Q: A phenylalanine juts from a helix of the target, a type II toxin-antitoxin system HicB family antitoxin from Pseudomonadota, toward an antibody Fv.

The target sequence is: MMFDYPVTLTPDDGTVLVTFADVPEAITFGADEEEALLNAIDALETGLSFYIDARKPLPAASEPAAG

The starting Fv is: VH: QVQLVQSGAEVKKPGASVKVSCKASGYTFTRYLLSWVRQAPGQGLEWMGWINLSRGYTSYNQKLQGRVTMTTDTSTSTAYMELRSLRSDDTAVYYCARALGQLPQILFYWGQGTLVTVSS VL: DIVMTQSPDSLAVSLGERATINCKSSQSYLDSGGQKLFVTWYQQKPGQPPKLLIYWNSMRASGVPDRFSGSGSGTDFTLTISSLQAEDVAVYYCQSFYGRRATFGQGTKLEIK

Modelled complex:
């Protein structure tokens, strides 16, 4: 898995929506799956950094992909 | 530092078009969404749409669909919003705004605004 | 699409007192890809562009004073100013970003009583 957190890519009106069930703040999208995954990395990193800055425990990751 | 600098005020007649520019500096222009938001005098904020600065794909407010076109020129780090078939109720201050990182729901960087006046 | 409704449309609060602004969404989230609704709050002073205050319902943006706080979930969200200062006179907007679209509330004008 590219992330420690599961990602969902949803085609939506000519773009690809990115959501993370375990980090609901990290919402983004891209033109296609490749751009969506690139944006997902940055969105997740930013979302998690705000948990750290707020001194909150990081969200627990749901089932890892293969591994 | 991120800056968004918009073109100057415009006065237009009904039926004309206006094209507002938004020049970006202080960041990599092409990976982000840029939103356009307008505000009629004494009224609230109205989201007009966004454009992806790398690929040029857009999403527009349905009320403006067919009259608005958003474009980019990556060589000059400039985004454009064109509104056609102007009416007097299009009189507003037009803002460009960019997201914080890759989080399009968080509009952190705002241009200074461009007043467009539509009068007969 | 989502409708964001603010209340009140305007309020007057004495210096040093608490101001509370509410924002209600017509839906709690979209089911498309599991997207949840988060509210962003902006402050706008006369003649200026909007300024980001609060995002993700409750996170203060950099440089925003501690007296500003956000709360809420589901469909009901609140911006609170714990001790009103003269420089807080402004119009406040809530905003959602939902299904690739942004929607603003109608705004709440805050004045000193």
């Amino acid at each position: 898995m590219m992330f420690d957190y599961p990602v969902t890519l949803t085609p939506d009106d000519g773009t690809v929506l990115v959501t993370f069930a375990d980090v609901p703040e990290a919402i983004t999208f891209g033109a296609d799956e490749e751009e969506a995954l690139l944006n997902a990395i940055d969105a997740l990193e930013t979302g998690l950094s705000f948990y750290i800055d707020a001194r909150k425990p990081l969200p627990a990751a749901s089932e890892p992909a293969a591994g | 530092q991120v800056q968004l600098v918009q073109s100057g005020a415009e006065v237009k007649k009904p039926g004309a078009s206006v094209k507002v520019s938004c020049k970006a500096s202080g960041y990599t222009f092409t990976r982000y969404l840029l939103s356009w938001v307008r505000q009629a005098p004494g009224q609230g904020l109205e989201w007009m749409g966004w454009i992806n600065l790398s690929r040029g794909y857009t999403s527009y407010n349905q009320k403006l669909q067919g009259r608005v076109t958003m474009t980019t020129d990556t060589s000059t780090s400039t985004a454009y919003m064109e509104l056609r078939s102007l009416r007097s109720d299009d009189t507003a201050v037009y803002y460009c705004a960019r997201a914080l990182g890759q989080l399009p729901q968080i509009l952190f960087y705002w241009g200074q605004g461009t007043l467009v006046t539509v009068s007969s | 699409d989502i409708v964001m409704t603010q209340s009140p449309d305007s309020l007057a609060v004495s210096l040093g007192e608490r101001a509370t602004i509410n924002c209600k969404s017509s839906q709690s989230y979209l089911d498309s890809g599991g997207q949840k609704l988060f509210v962003t709050w902006y402050q706008q002073k006369p003649g200026q562009p909007p300024k980001l205050l609060i995002y993700w319902n409750s996170m203060r943006a950099s440089g925003v004073p501690d007296r500003f706080s956000g709360s809420g979930s589901g469909t009901d969200f609140t911006l609170t100013i714990s001790s009103l200062q003269a420089e807080d006179v402004a119009v406040y907007y809530c905003q959602s970003f939902y299904g690739r679209r942004a929607t603003f509330g109608q705004g709440t004008k805050l004045e000193i009583k």

What is the evidence here?

A: Structures and binding outcomes are all computed, not measured. Antibody residues carry HC or LC, numbered sequentially along each chain; unlabelled residues are the target's. That phenylalanine is F50.

Q: Does HC R55E + HC P104L + LC Y55L improve binding?

A: No, it is predicted to be neither better nor worse, so the start remains the running best. HC E55 gives up the salt bridge to D32, HC L104 keeps F29 but leaves T28, and LC L55 still meets F50. New contacts elsewhere may compensate.

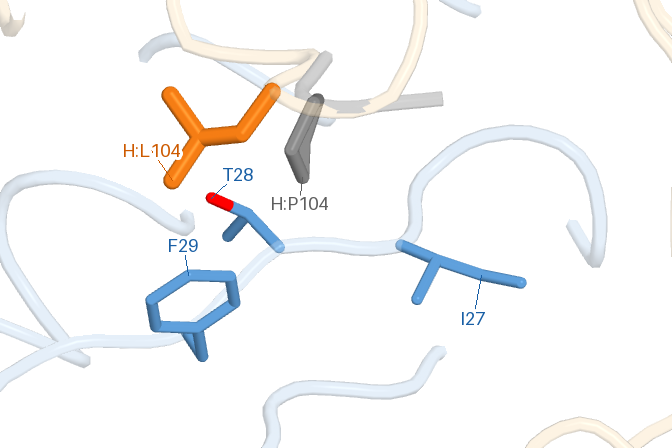
HC P104L beside T28 and F29, with the old side chain gray, the new one orange and target residues blue. Only one of the repeated predictions is pictured each time, with dashes for its possible hydrogen bonds; only those that persist from model to model count as bonds in the text.

Q: Would HC L103A + LC S32A make a stronger or weaker binder?

A: Weaker, by prediction, and the complex cannot be placed reliably. HC L103, in CDR-H3, lies against A26, A43 and T46, while LC S32 only grazes the target. Shortening the leucine is the likelier cause.

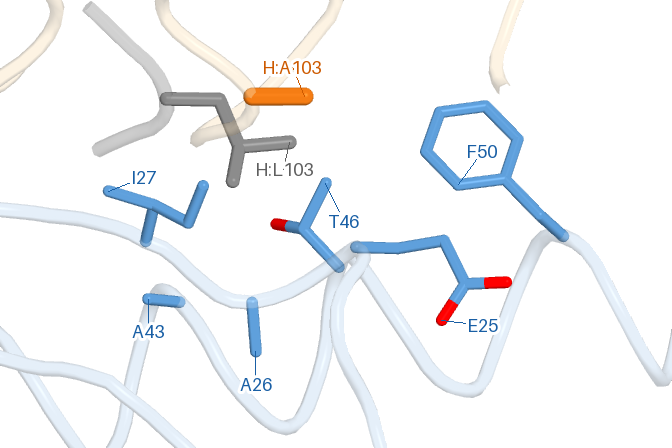
HC L103A near A26, A43 and T46.

Q: Would HC Q102R + LC S32N help or hurt?

A: Neither, really, in the model, so the start stays. HC R102 keeps the backbone hydrogen bond to T28 and adds bonds to N39 and D42, without evident benefit. LC N32 remains peripheral.

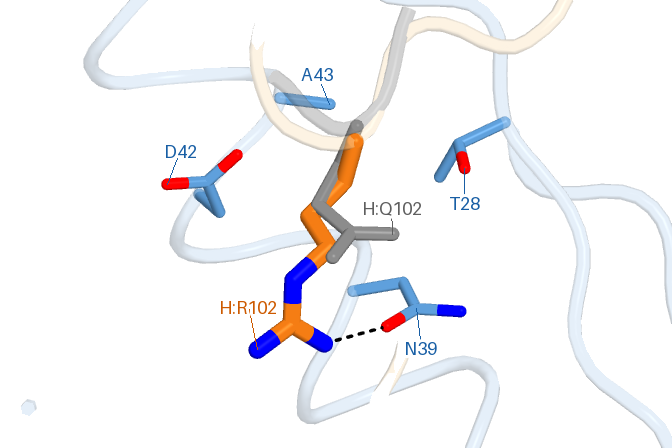
HC Q102R near T28, N39 and D42.

Q: Does HC Q102H + LC M59F leave binding unchanged?

A: No, predicted binding rises greatly, making this the running best. HC H102 adds side-chain hydrogen bonds to N39 and D42. In CDR-L2, LC M59 touches only F50, whereas LC F59 also covers Y51, A54 and K56. A broad ring plausibly suits that aromatic patch, though either substitution could be responsible.

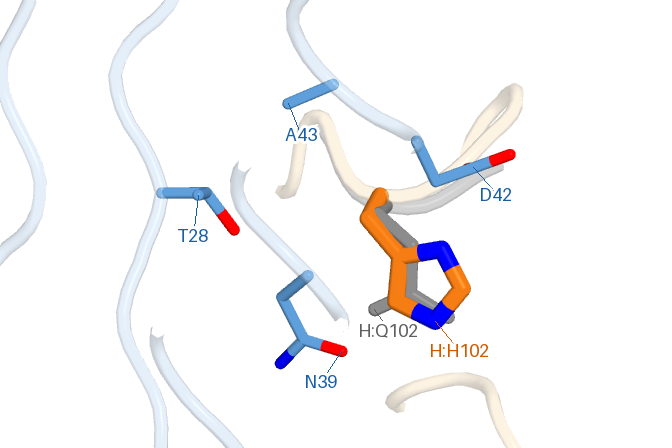
HC Q102H near T28, N39 and D42.

Q: Is HC L33F + HC N52S + LC R100K an improvement?

A: Yes, a predicted improvement, and all three carry forward. HC F33 replaces leucine against F29, while HC S52 loses a hydrogen bond to E35. LC K100 trades a salt bridge with D12 for bonds to the D12 and D13 backbone. Pairing rings at F29 may help, but nothing isolates that.

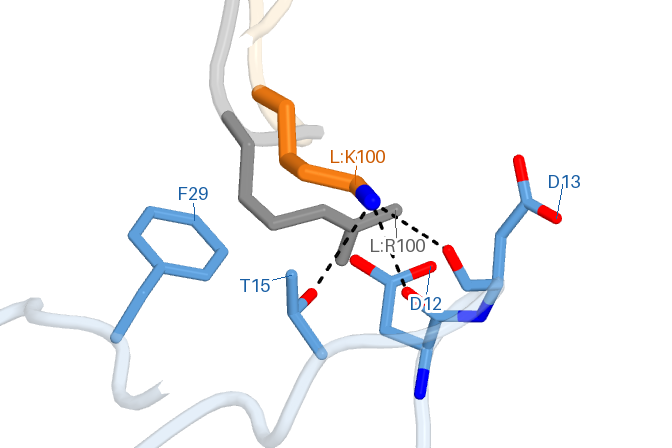
LC R100K near D12, D13, T15 and F29.

Q: Is the binder stronger or weaker with HC G101R + HC L103F?

A: Stronger, as modelled, and it becomes the running best. Where glycine hardly reaches D42, HC R101 forms a salt bridge and also hydrogen-bonds to T46. HC F103 meets the same A26, A43, T46 and F50 as leucine, perhaps filling that largely nonpolar space better.

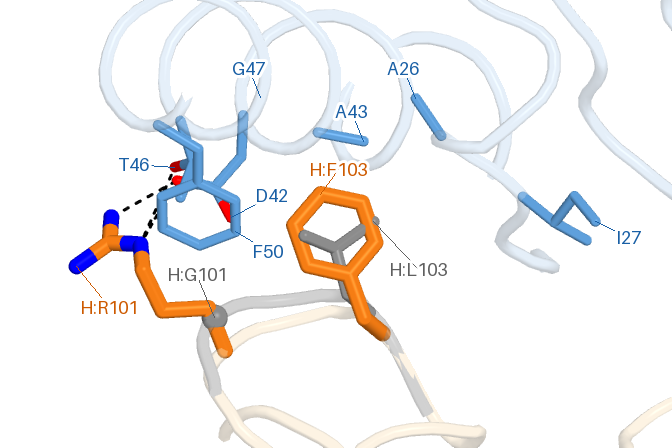
HC L103F + HC G101R near A26, D42, A43, T46 and F50.

Q: Does HC Y57N + LC Y55F help or hurt?

A: Neither, by prediction; the running best stands. In CDR-H2, HC N57 gives up tyrosine's packing on T15, G30 and A31 and its bonds to E35 and the F29 backbone. LC F55 keeps F50. The contacts don't explain why those losses are tolerated.

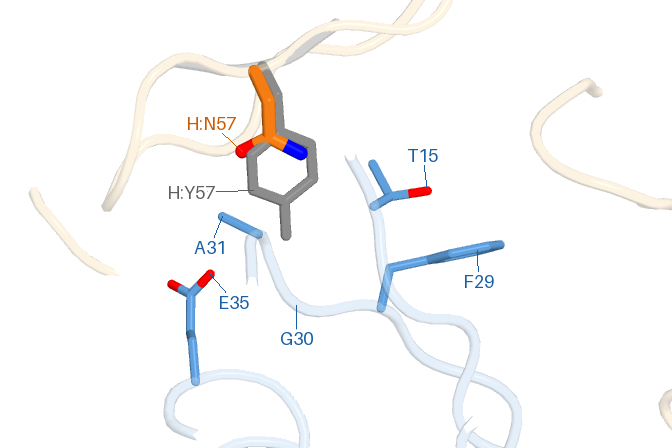
HC Y57N near T15, A31 and E35.

Q: Is binding unchanged by HC F103L + HC P104E + LC G99Y?

A: No, computed binding falls sharply, so none is kept. HC L103 retains the ring's partners with less bulk. HC E104 leaves F29 to bond with T28, and LC Y99 reaches D12 and L17. Placing a carboxylate beside nonpolar F29 may be costly.

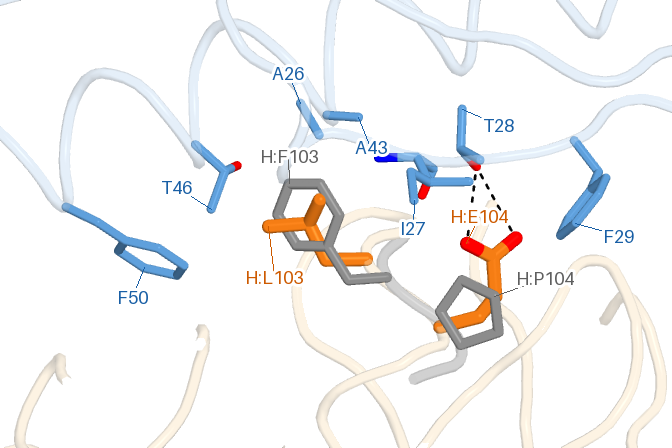
HC F103L + HC P104E near T28, F29, A43 and F50.

Q: Does HC S54N + HC R101H + HC F103N improve things?

A: No, it is a large predicted regression. HC N54 still bonds to E35, but HC H101 reduces the D42 salt bridge to a hydrogen bond and loses T46. HC N103 abandons the helix for I27 and the E25 backbone, probably leaving nonpolar surface poorly covered.

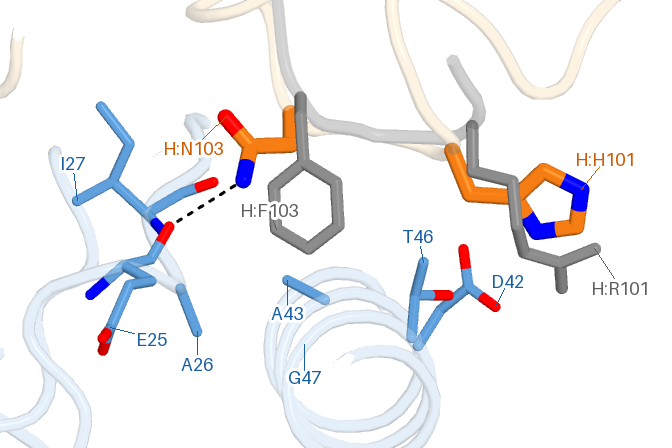
HC F103N + HC R101H near E25, I27, D42 and T46.

Q: Would LC G33V + LC G99A bind more strongly or more weakly?

A: Comparably, the model says, so neither is adopted. LC V33, in CDR-L1, exchanges a backbone bond to T19 for packing on T10 and L17. LC A99 loses only a faint touch on F29. This edge seems forgiving of small side chains.

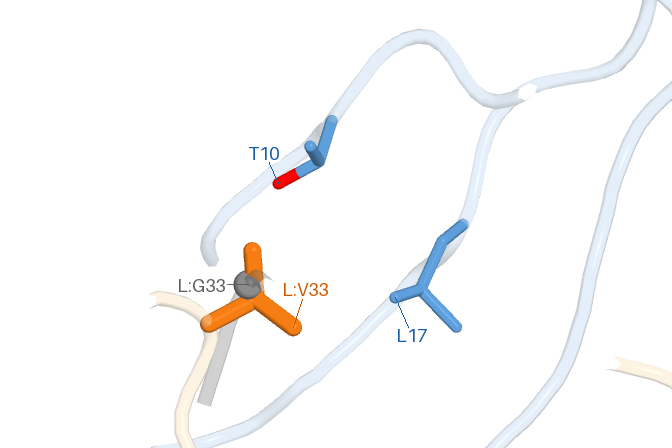
LC G33V near T10 and L17.

Q: Would HC F103Y + LC S58Y + LC F97E help or hurt?

A: Hurt, and badly, in the prediction. HC Y103 keeps its packing and bonds to the A43 backbone, and LC Y58 settles on K56, but LC E97 loses F29. Burying a hydroxyl or removing a ring from F29 could each be to blame.

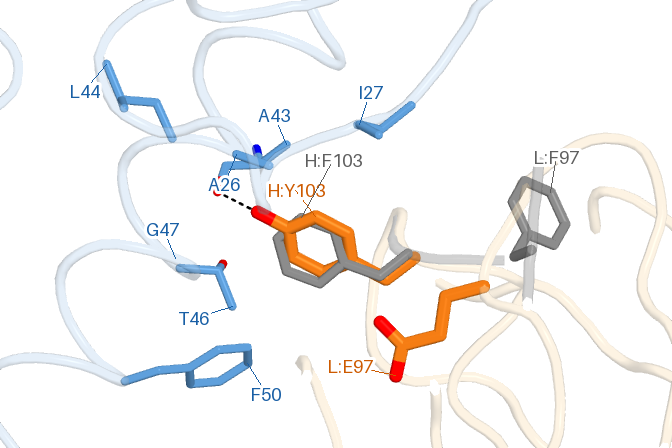
HC F103Y + LC F97E, with A26, A43, T46 and F50.

Q: Does HC Y57E + LC F97W leave binding as it is?

A: No, modelled binding drops steeply. HC E57 loses tyrosine's hydrogen bonds, and LC W97, though aromatic, no longer holds F29. Since asparagine is tolerated at HC 57, the likelier problems are negative charge near E35 or tryptophan's poor fit.

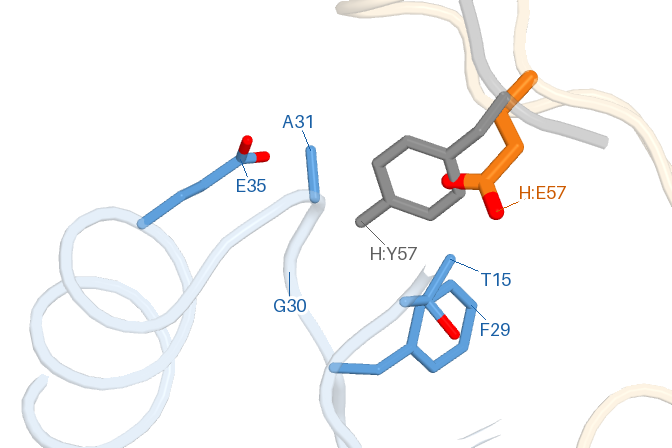
HC Y57E near T15, F29 and E35.

Q: Is HC R55Y + HC R101K an improvement?

A: No, a major predicted regression, with a shifted pose. HC Y55 spreads from T15 to E35 but loses the D32 salt bridge. HC K101 keeps its bridge to D42 yet loses T46, suggesting that charge alone cannot replace arginine's branched head.

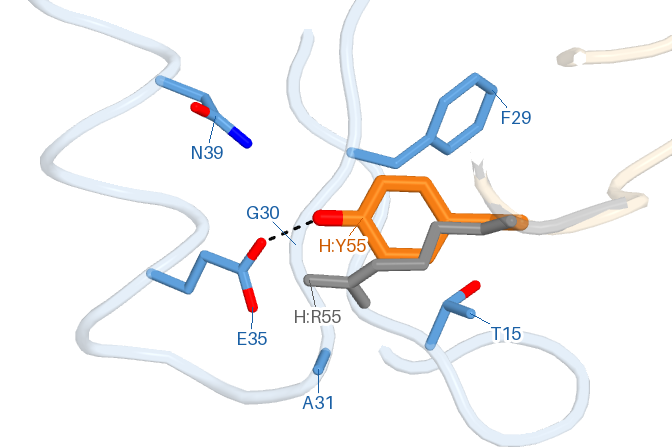
HC R55Y near T15, F29, A31 and E35, with the old binder laid onto the new pose.

Q: Does HC R55S + HC Y57R + HC L100A give a stronger or weaker binder?

A: Much weaker, by prediction. HC S55 lets go of the target, HC R57 only brushes T15 and A31, and HC A100 offers F50 less surface than leucine. Earlier steps tolerate losing either CDR-H2 residue's contacts, but losing both may be too much.

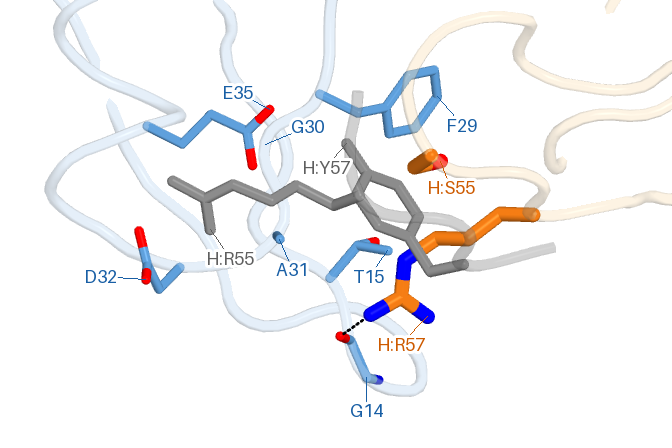
HC Y57R + HC R55S near T15, A31, D32 and E35.

Q: Does HC Y32I + HC R55N + HC H102G help or hurt?

A: It is predicted to hurt greatly. HC I32 loses a marginal touch on D42, and HC N55 swaps the D32 bridge for a bond to E35. HC G102 keeps the backbone bond to T28 but has no side chain for N39 and D42, plausibly the main loss.

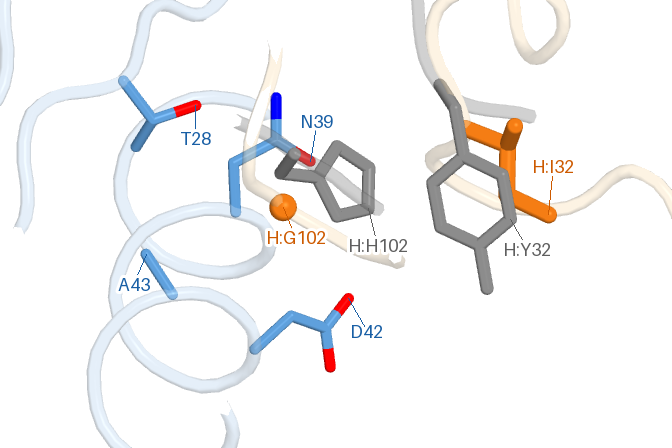
HC H102G + HC Y32I, with T28, N39 and D42.

Q: Is binding unchanged with HC S52K + HC F103I?

A: No, computed binding goes far down. HC K52, like the serine, scarcely engages the target. HC I103 keeps A43 and T46 but loses A26 and F50, and LC W56 loses its bond to the E25 backbone. Shape seems to matter alongside hydrophobicity.

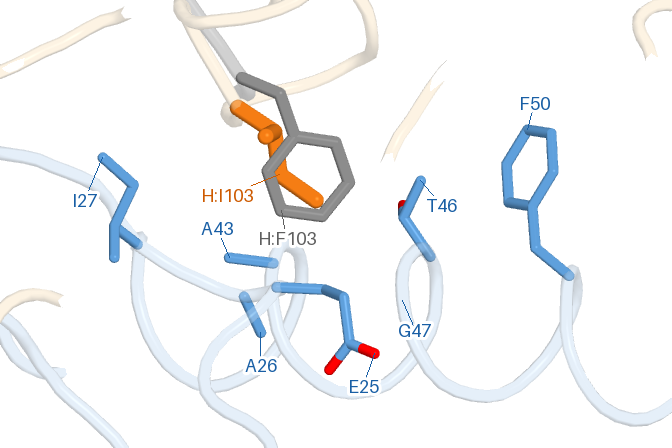
HC F103I near A26, A43, T46 and F50.

Q: Which design comes out best overall?

A: The one from step 6, predicted to bind far better than the start, with a confidently modelled interface. It carries HC L33F + HC N52S + HC G101R + HC Q102H + HC L103F + LC M59F + LC R100K.

Its sequence is: VH: QVQLVQSGAEVKKPGASVKVSCKASGYTFTRYFLSWVRQAPGQGLEWMGWISLSRGYTSYNQKLQGRVTMTTDTSTSTAYMELRSLRSDDTAVYYCARALRHFPQILFYWGQGTLVTVSS VL: DIVMTQSPDSLAVSLGERATINCKSSQSYLDSGGQKLFVTWYQQKPGQPPKLLIYWNSFRASGVPDRFSGSGSGTDFTLTISSLQAEDVAVYYCQSFYGKRATFGQGTKLEIK

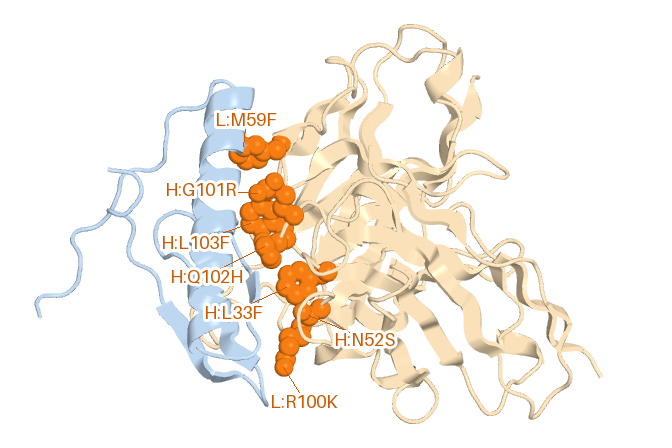
The final complex, target pale blue and binder pale orange, with side chains that differ from the start as orange spheres.

Q: What does this target want from a binder?

A: The predictions favor aromatic cover on two patches. Around F50, that means phenylalanine at HC 103 and LC 59, alongside LC W56. Around F29, it means HC F33, HC W50 and LC F97. They also favor polar partners for N39, D42 and T46, supplied by HC R101 and HC H102. HC R55 and HC Y57 cover D32 and E35, though each can be replaced in some combinations.

They disfavor small, polar or beta-branched residues at HC 103, glycine at HC 102, shorter replacements for HC R101, and new acids near F29 at HC 57, HC 104 or LC 97. Because every step combines substitutions, these preferences remain inferences.